# Reshaping a minibinder against the esterase TesA

TesA is an ester-cleaving enzyme from Pseudomonas aeruginosa. The site considered here is a patchwork of helices and loops, offering hydrophobic side chains, an arginine and exposed backbone to an 89-residue helical minibinder.

Target sequence: QTLLVVGDSISAALGLDTSQGWVALLQKRLADEGYDYRVVNASISGDTSAGGLARLPALLAEEKPALVVIELGGNDGLRGMAPAQLQQNLASMAQKARAEGAKVLLLGIQLPPNYGPRYIEAFSRVYGAVAAQEKTALVPFFLEGVGGVQGMMQADGIHPALAAQPRLLENVWPTLKPLL

Starting binder: ETAADLAENRAQVVRQAALLGSFVSYYRRALREAIRAGAPRRKVRQARSRLRKTTRVYRLHRRVLRSGQPMTGRLAARLDRAIVKVFSL

Computed backbone of the complex, before any changes:
Amino acid sequence: QTLLVVGDSISAALGLDTSQGWVALLQKRLADEGYDYRVVNASISGDTSAGGLARLPALLAEEKPALVVIELGGNDGLRGMAPAQLQQNLASMAQKARAEGAKVLLLGIQLPPNYGPRYIEAFSRVYGAVAAQEKTALVPFFLEGVGGVQGMMQADGIHPALAAQPRLLENVWPTLKPLL
Amino acid sequence: ETAADLAENRAQVVRQAALLGSFVSYYRRALREAIRAGAPRRKVRQARSRLRKTTRVYRLHRRVLRSGQPMTGRLAARLDRAIVKVFSL
């Protein structure tokens, strides 16, 4: 069976060897625990929800995944994009994946507090709203224990460090495992 | 462009400016810590470059917002490209 990851620079392991990224650790975890899954990492550094949505139909046709993990929205937030547009794009991605028979797992992104509480609240609610509307699984805080934590971020303060990669996997694994 | 379009463009640029301001503070602290810790010259240069580039784009955003000019799609796109470039997105 195929597990498709559609993410951005976090899942593409920007600044690291790809073998060190959390998606590579997921592949190893699946193999070590005896799951017959091939992981396809279709993540692109810098990608937004619009970019992911544009690419998804071809990926679904080509890979025919049983499970789609969506890790997008960080760049939407970094560029200050409207939360309603993020919600529409993620809902469309979930709808398209489910129409092809895939289960969907959303990885929720939280913005730093400096954006102001109204935007942070609206942005944060997107993931829960999509998950409820489209009946997807949800990891509410993908970067829990990582974002803003000393030693867990690269020098740019944006991308998780090497040390963070096992924690990113552990943040996802309890919600992902039942979907296998 | 409609009045709603201009308003949303401005809101996006305001959110971008807030982010930039936060990163200026973060990179200033990172540079000071790198110097205090005696980090390699290359890392100090990288920290200084990040601070300088981010500060320049932050000041640009603030200057445009203070001007009161309509936030057309063209102007917003220019500011957005600066964000993409400074964060290497």

Every structure here is a prediction, and every effect on binding is computed from those models rather than measured.

At the start, the binder surrounds TesA's Arg79: Gln12 and Gln16 hydrogen-bond to its backbone, Asp80 forms a salt bridge with it, and Ile83, Val84 and Leu89 rest against it. The binder's Phe23, Tyr26, Tyr27, Arg50 and Phe87 meet the target loop from Ala155 to Ile158. Each mutant is built from and compared with the parent sequence, the best design so far. All swaps are in the binder.

1. The short version for alanine 18 to arginine: likely no change in binding. Ala18, in the first helix, only grazes TesA's Asn114 and Tyr115, while arginine hydrogen-bonds to the Tyr115 backbone. The cost of pinning down a flexible side chain may cancel that gain. Alanine stays.

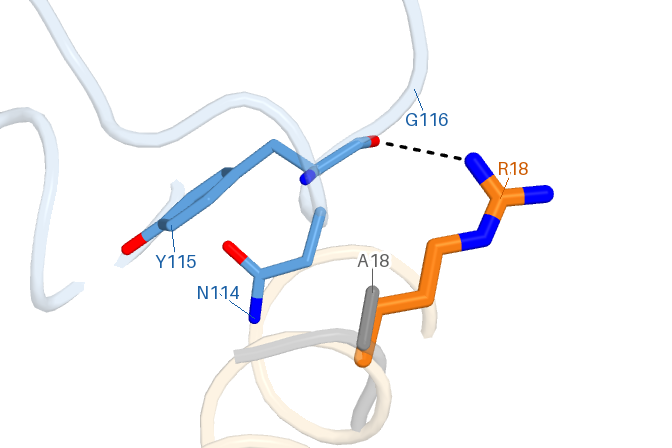
Alanine 18 to arginine near TesA's Asn114 and Tyr115, with the old side chain gray, the new one orange and target residues blue. In every panel, a dashed line is a polar contact in that particular model; the description keeps to bonds found in a majority of the models.

2. With glutamine 16 changed to glutamate and aspartate 80 to glutamine, predicted binding is far worse. The original residues hold TesA's Arg79 from the first and third helices, and the mutant cannot be placed reliably. A neutral residue 80 cannot form the salt bridge, which may matter, but either swap could be responsible.

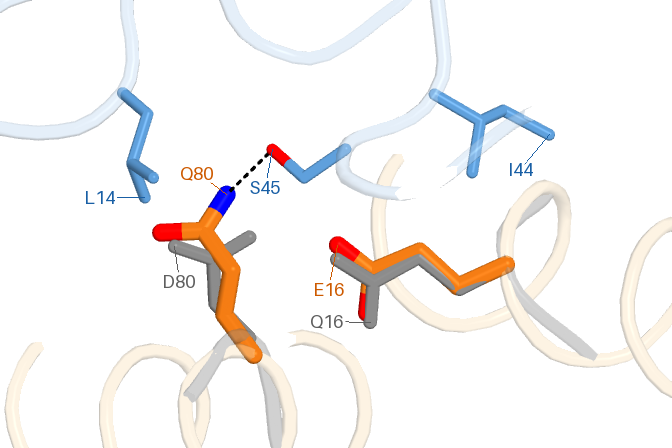
Glutamine 16 to glutamate and aspartate 80 to glutamine, with the old binder overlaid on the new pose near TesA's Leu14, Ile44 and Ser45.

3. The mutant combining arginine 15 to phenylalanine with glutamine 16 to glycine is predicted to engage TesA far less strongly than the parent sequence. Arg15 normally hydrogen-bonds to the target's Gly80 backbone and leans on Tyr119. Neither replacement side chain can make hydrogen bonds, and glycine may loosen the helix, though there is no trustworthy pose to confirm this.

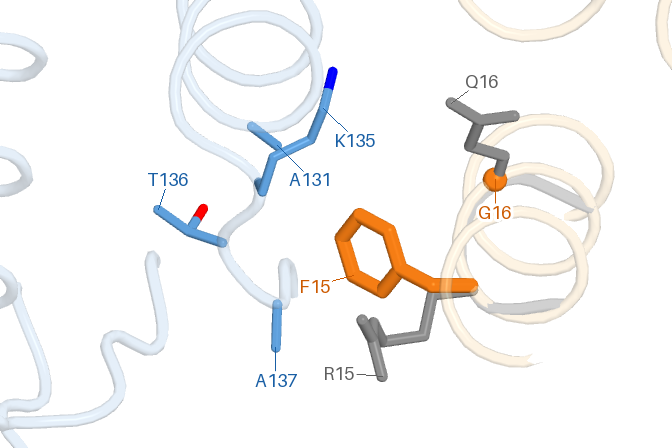
Arginine 15 to phenylalanine and glutamine 16 to glycine, with the old binder overlaid on the new pose near TesA's Ala131, Lys135 and Thr136.

4. In the computational screen, isoleucine 83 to phenylalanine is predicted to weaken binding. The ring touches TesA's Leu78 as well as Arg79, and the binder's tail gains hydrogen bonds to the target's Ser9 and His159. However, the first helix loses contacts with TesA's Leu78, Asn114 and Gly157, suggesting that added bulk helps one region at another's expense.

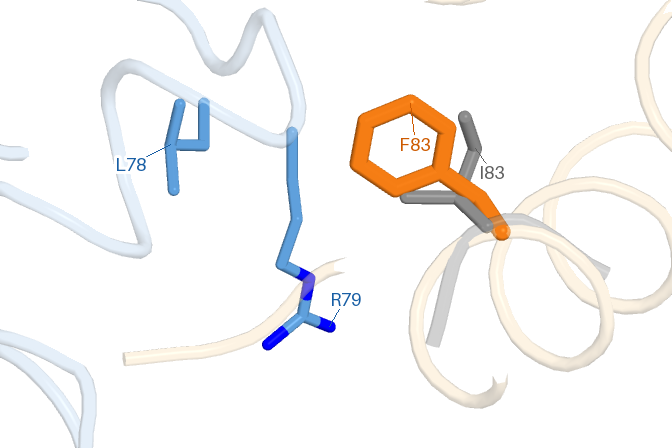
Isoleucine 83 to phenylalanine beside TesA's Leu78 and Arg79.

5. Computed affinity after swapping leucine 19 to glycine and phenylalanine 23 to glutamine turns out far lower. Leu19 sits against TesA's Leu78 and Tyr115, whereas glycine merely brushes Tyr115. Gln23 trades packing against the target's Ile158 for a hydrogen bond to the Asp156 backbone, apparently too little to repay the lost hydrophobic contact.

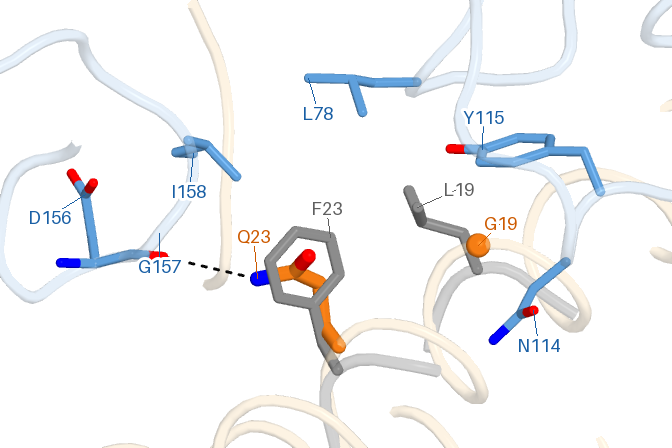
Leucine 19 to glycine and phenylalanine 23 to glutamine, with TesA's Leu78, Tyr115, Asp156 and Ile158.

6. The short version for phenylalanine 23 to glutamine plus arginine 50 to tyrosine: likely worse binding. In the second helix, Tyr50 keeps arginine's contact with TesA's Ala155 and adds Asp156. But Gln23 only skims the target's Ile158, and packing around Arg79 thins. Losing the ring at 23 is a plausible cause, shared with the previous mutant.

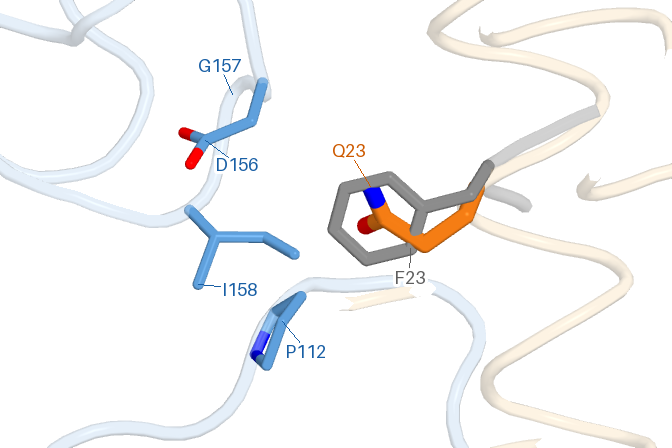
Phenylalanine 23 to glutamine near TesA's Pro112, Asp156 and Ile158.

7. With glutamine 12 changed to isoleucine and leucine 19 to glycine, predicted binding is slightly better. Ile12 still touches TesA's Gly80 but gives up Met81 and the hydrogen bond to Arg79. Gly19 again sheds leucine's packing, while the binder's Phe23 picks up the target's Pro112. These contacts, mostly losses, do not readily explain the gain. Both swaps enter the parent sequence.

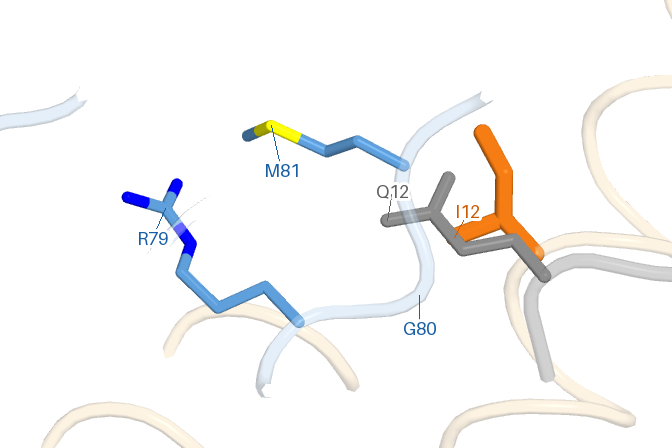
Glutamine 12 to isoleucine beside TesA's Arg79, Gly80 and Met81.

8. The mutant carrying arginine 15 to tryptophan and serine 22 to asparagine is expected to engage TesA far less strongly than the parent sequence. Beforehand, Arg15 bonds to the target's Gly80 backbone and Ser22 rests on Asn114. Afterward, the binder's placement is uncertain. Both aromatic replacements for Arg15 fare badly, hinting that arginine matters, although each comes with another swap.

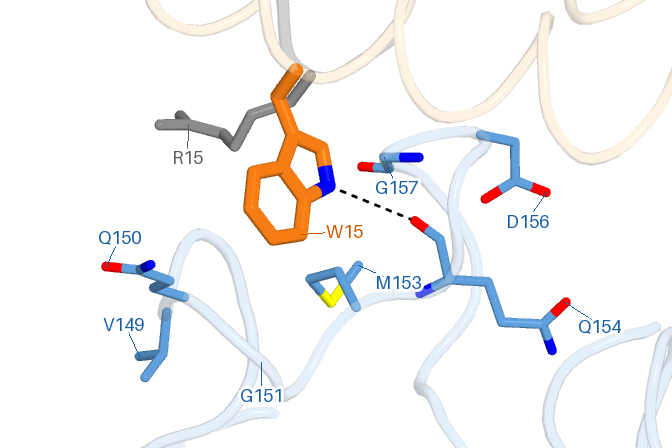
Arginine 15 to tryptophan, with the old binder overlaid on the new pose near TesA's Gln150, Met153 and Gln154.

9. The screen predicts that phenylalanine 23 to valine greatly weakens binding. Phenylalanine lies against TesA's Pro112 and Ile158, while valine makes no lasting contact. The binder's Leu89 also slips off the target's Leu78 and Arg79. This lone swap shows that position 23 matters in the models, probably because it takes a larger side chain to reach the loop.

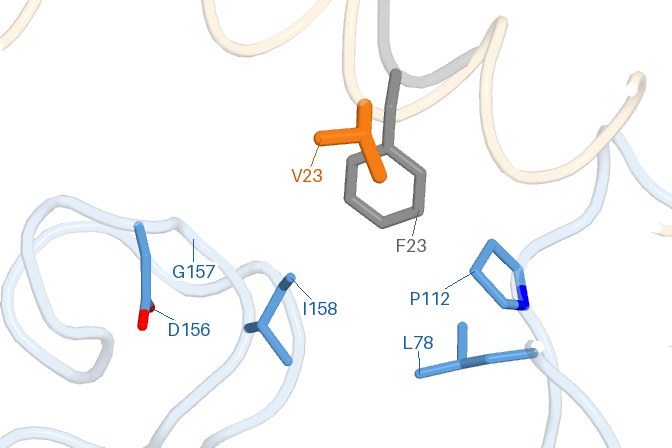
Phenylalanine 23 to valine near TesA's Leu78, Pro112 and Ile158.

10. Modelled affinity following phenylalanine 23 to histidine and isoleucine 83 to phenylalanine turns out higher. Histidine's polar ring both packs against TesA's Gly157 and Ile158 and hydrogen-bonds to the Asp156 backbone. Phe83 settles against the target's Leu78 and Arg79, which Ile83 scarcely reaches in this parent sequence, and the binder's Leu89 gains a backbone bond to TesA's Ser9. Since Phe83 alone is unfavorable in mutant 4, its effect may depend on its neighbors, or histidine may outweigh it. Both swaps carry forward.

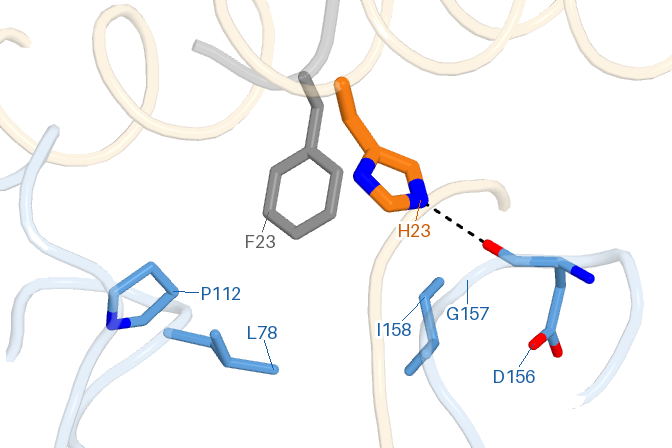
Phenylalanine 23 to histidine beside TesA's Asp156, Gly157 and Ile158.

11. The short version for serine 22 to alanine plus arginine 50 to histidine: likely worse binding. Alanine touches TesA's Asn114 as serine does. His50 keeps contact with the target's Ala155, adds a hydrogen bond to its backbone and reaches Asp156. The contacts look richer and leave the decline unexplained.

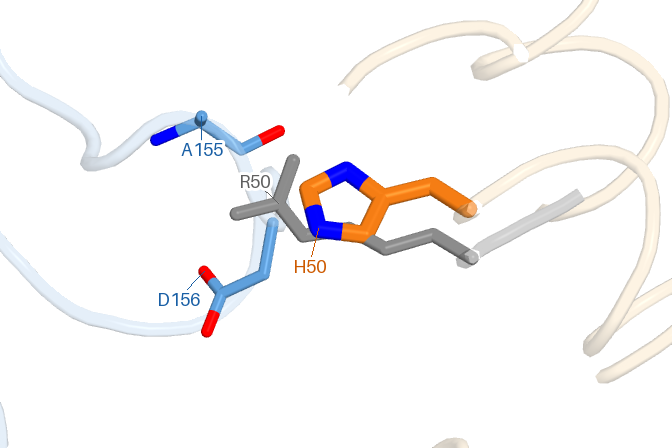
Arginine 50 to histidine beside TesA's Ala155 and Asp156.

12. With arginine 50 changed to isoleucine and leucine 89 to glutamine, predicted binding is far worse. In the parent sequence, Arg50 touches TesA's Ala155, while the terminal Leu89 nestles among the target's Ile10, Gly74, Leu78 and Ile158, its backbone bonding to Ser9, Gly46 and Asn75. No dependable pose emerges for the mutant. Polar glutamine probably suits that greasy pocket poorly, though the swaps are not separated.

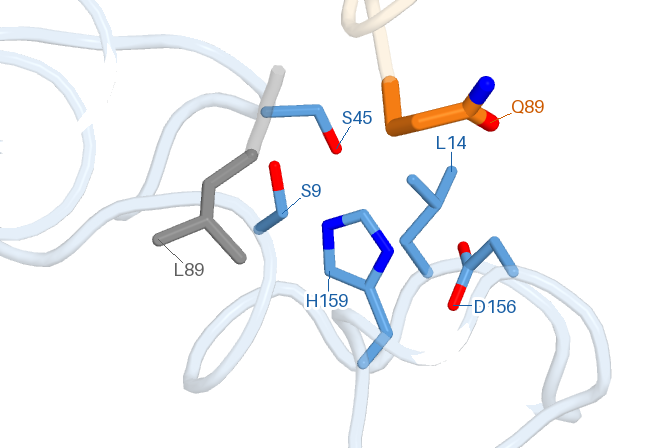
Leucine 89 to glutamine, with the old binder overlaid on the new pose near TesA's Ser9, Asp156 and His159.

13. The arginine 50 to alanine mutant is predicted to engage TesA about as strongly as the parent sequence. Alanine lets go of the target's Ala155, and the binder's His23 and Tyr27 lose some loop contacts. Meanwhile its Tyr26 gains a hydrogen bond to the Ala155 backbone and packing against Ala155 and Asp156, which may compensate. Arg50 stays, but looks dispensable.

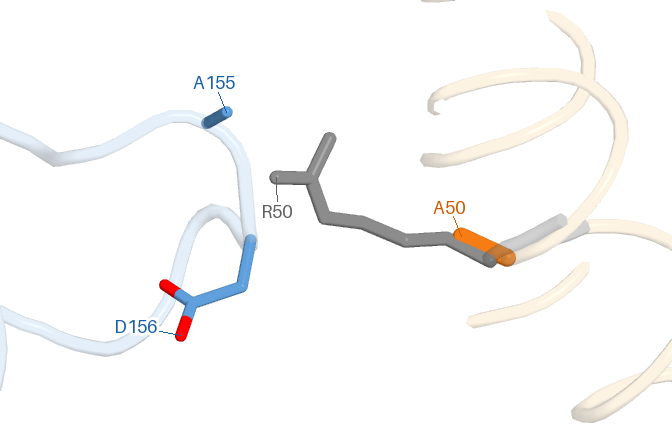
Arginine 50 to alanine near TesA's Ala155 and Asp156.

14. In the screen, serine 22 to glycine is predicted to strengthen binding. Serine presses against TesA's Asn114, while glycine hardly meets it. No new contact explains the gain, though removing the side chain may ease crowding beside the first helix. The swap is kept.

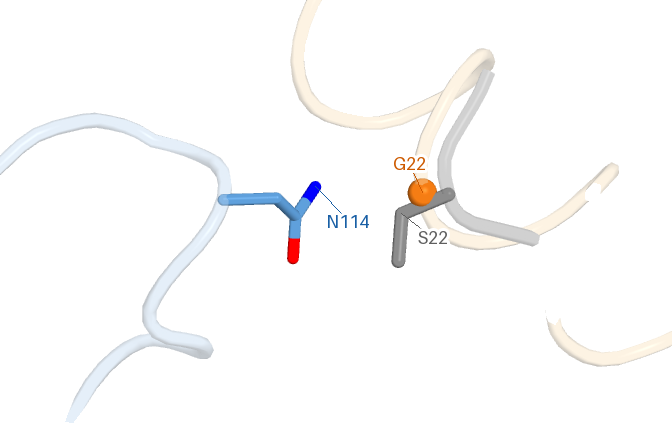
Serine 22 to glycine beside TesA's Asn114.

Mutant 14 is the best design overall, with far better predicted binding than the start and a confidently modelled interface. It carries Ile12, Gly19, Gly22, His23 and Phe83.

Final binder: ETAADLAENRAIVVRQAAGLGGHVSYYRRALREAIRAGAPRRKVRQARSRLRKTTRVYRLHRRVLRSGQPMTGRLAARLDRAFVKVFSL

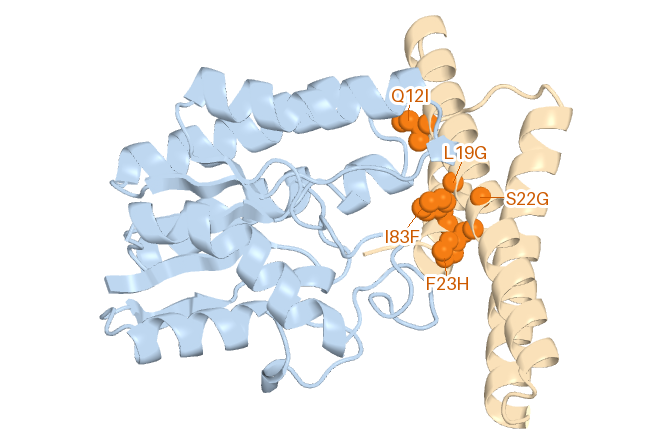
The final complex, with TesA pale blue, the binder pale orange and side chains that differ from the start as orange spheres.

What does TesA want from a binder? Around the target's Leu78, Arg79 and Gly80, the predictions favor hydrogen-bonding side chains at binder positions 15 and 16, a negative charge at 80 and hydrophobic packing from 83 and 84. They also favor leucine at 89, tucked between TesA's Ile10, Leu78 and Ile158. Facing the target's Asp156 to Ile158, they favor a ring at binder position 23, with histidine doing best when paired with Phe83, and the binder's Tyr26, Tyr27 and Phe87 lining the same loop. Opposite TesA's Asn114, glycine is preferred at 22.

The predictions argue against valine at 23 and, on the evidence of paired swaps, against glutamine at 23 or 89 and against disturbing Arg15, Gln16 and Asp80. Extra hydrogen bonds from positions 18 and 50 come with no predicted gain, so judge each new contact by how the whole interface responds.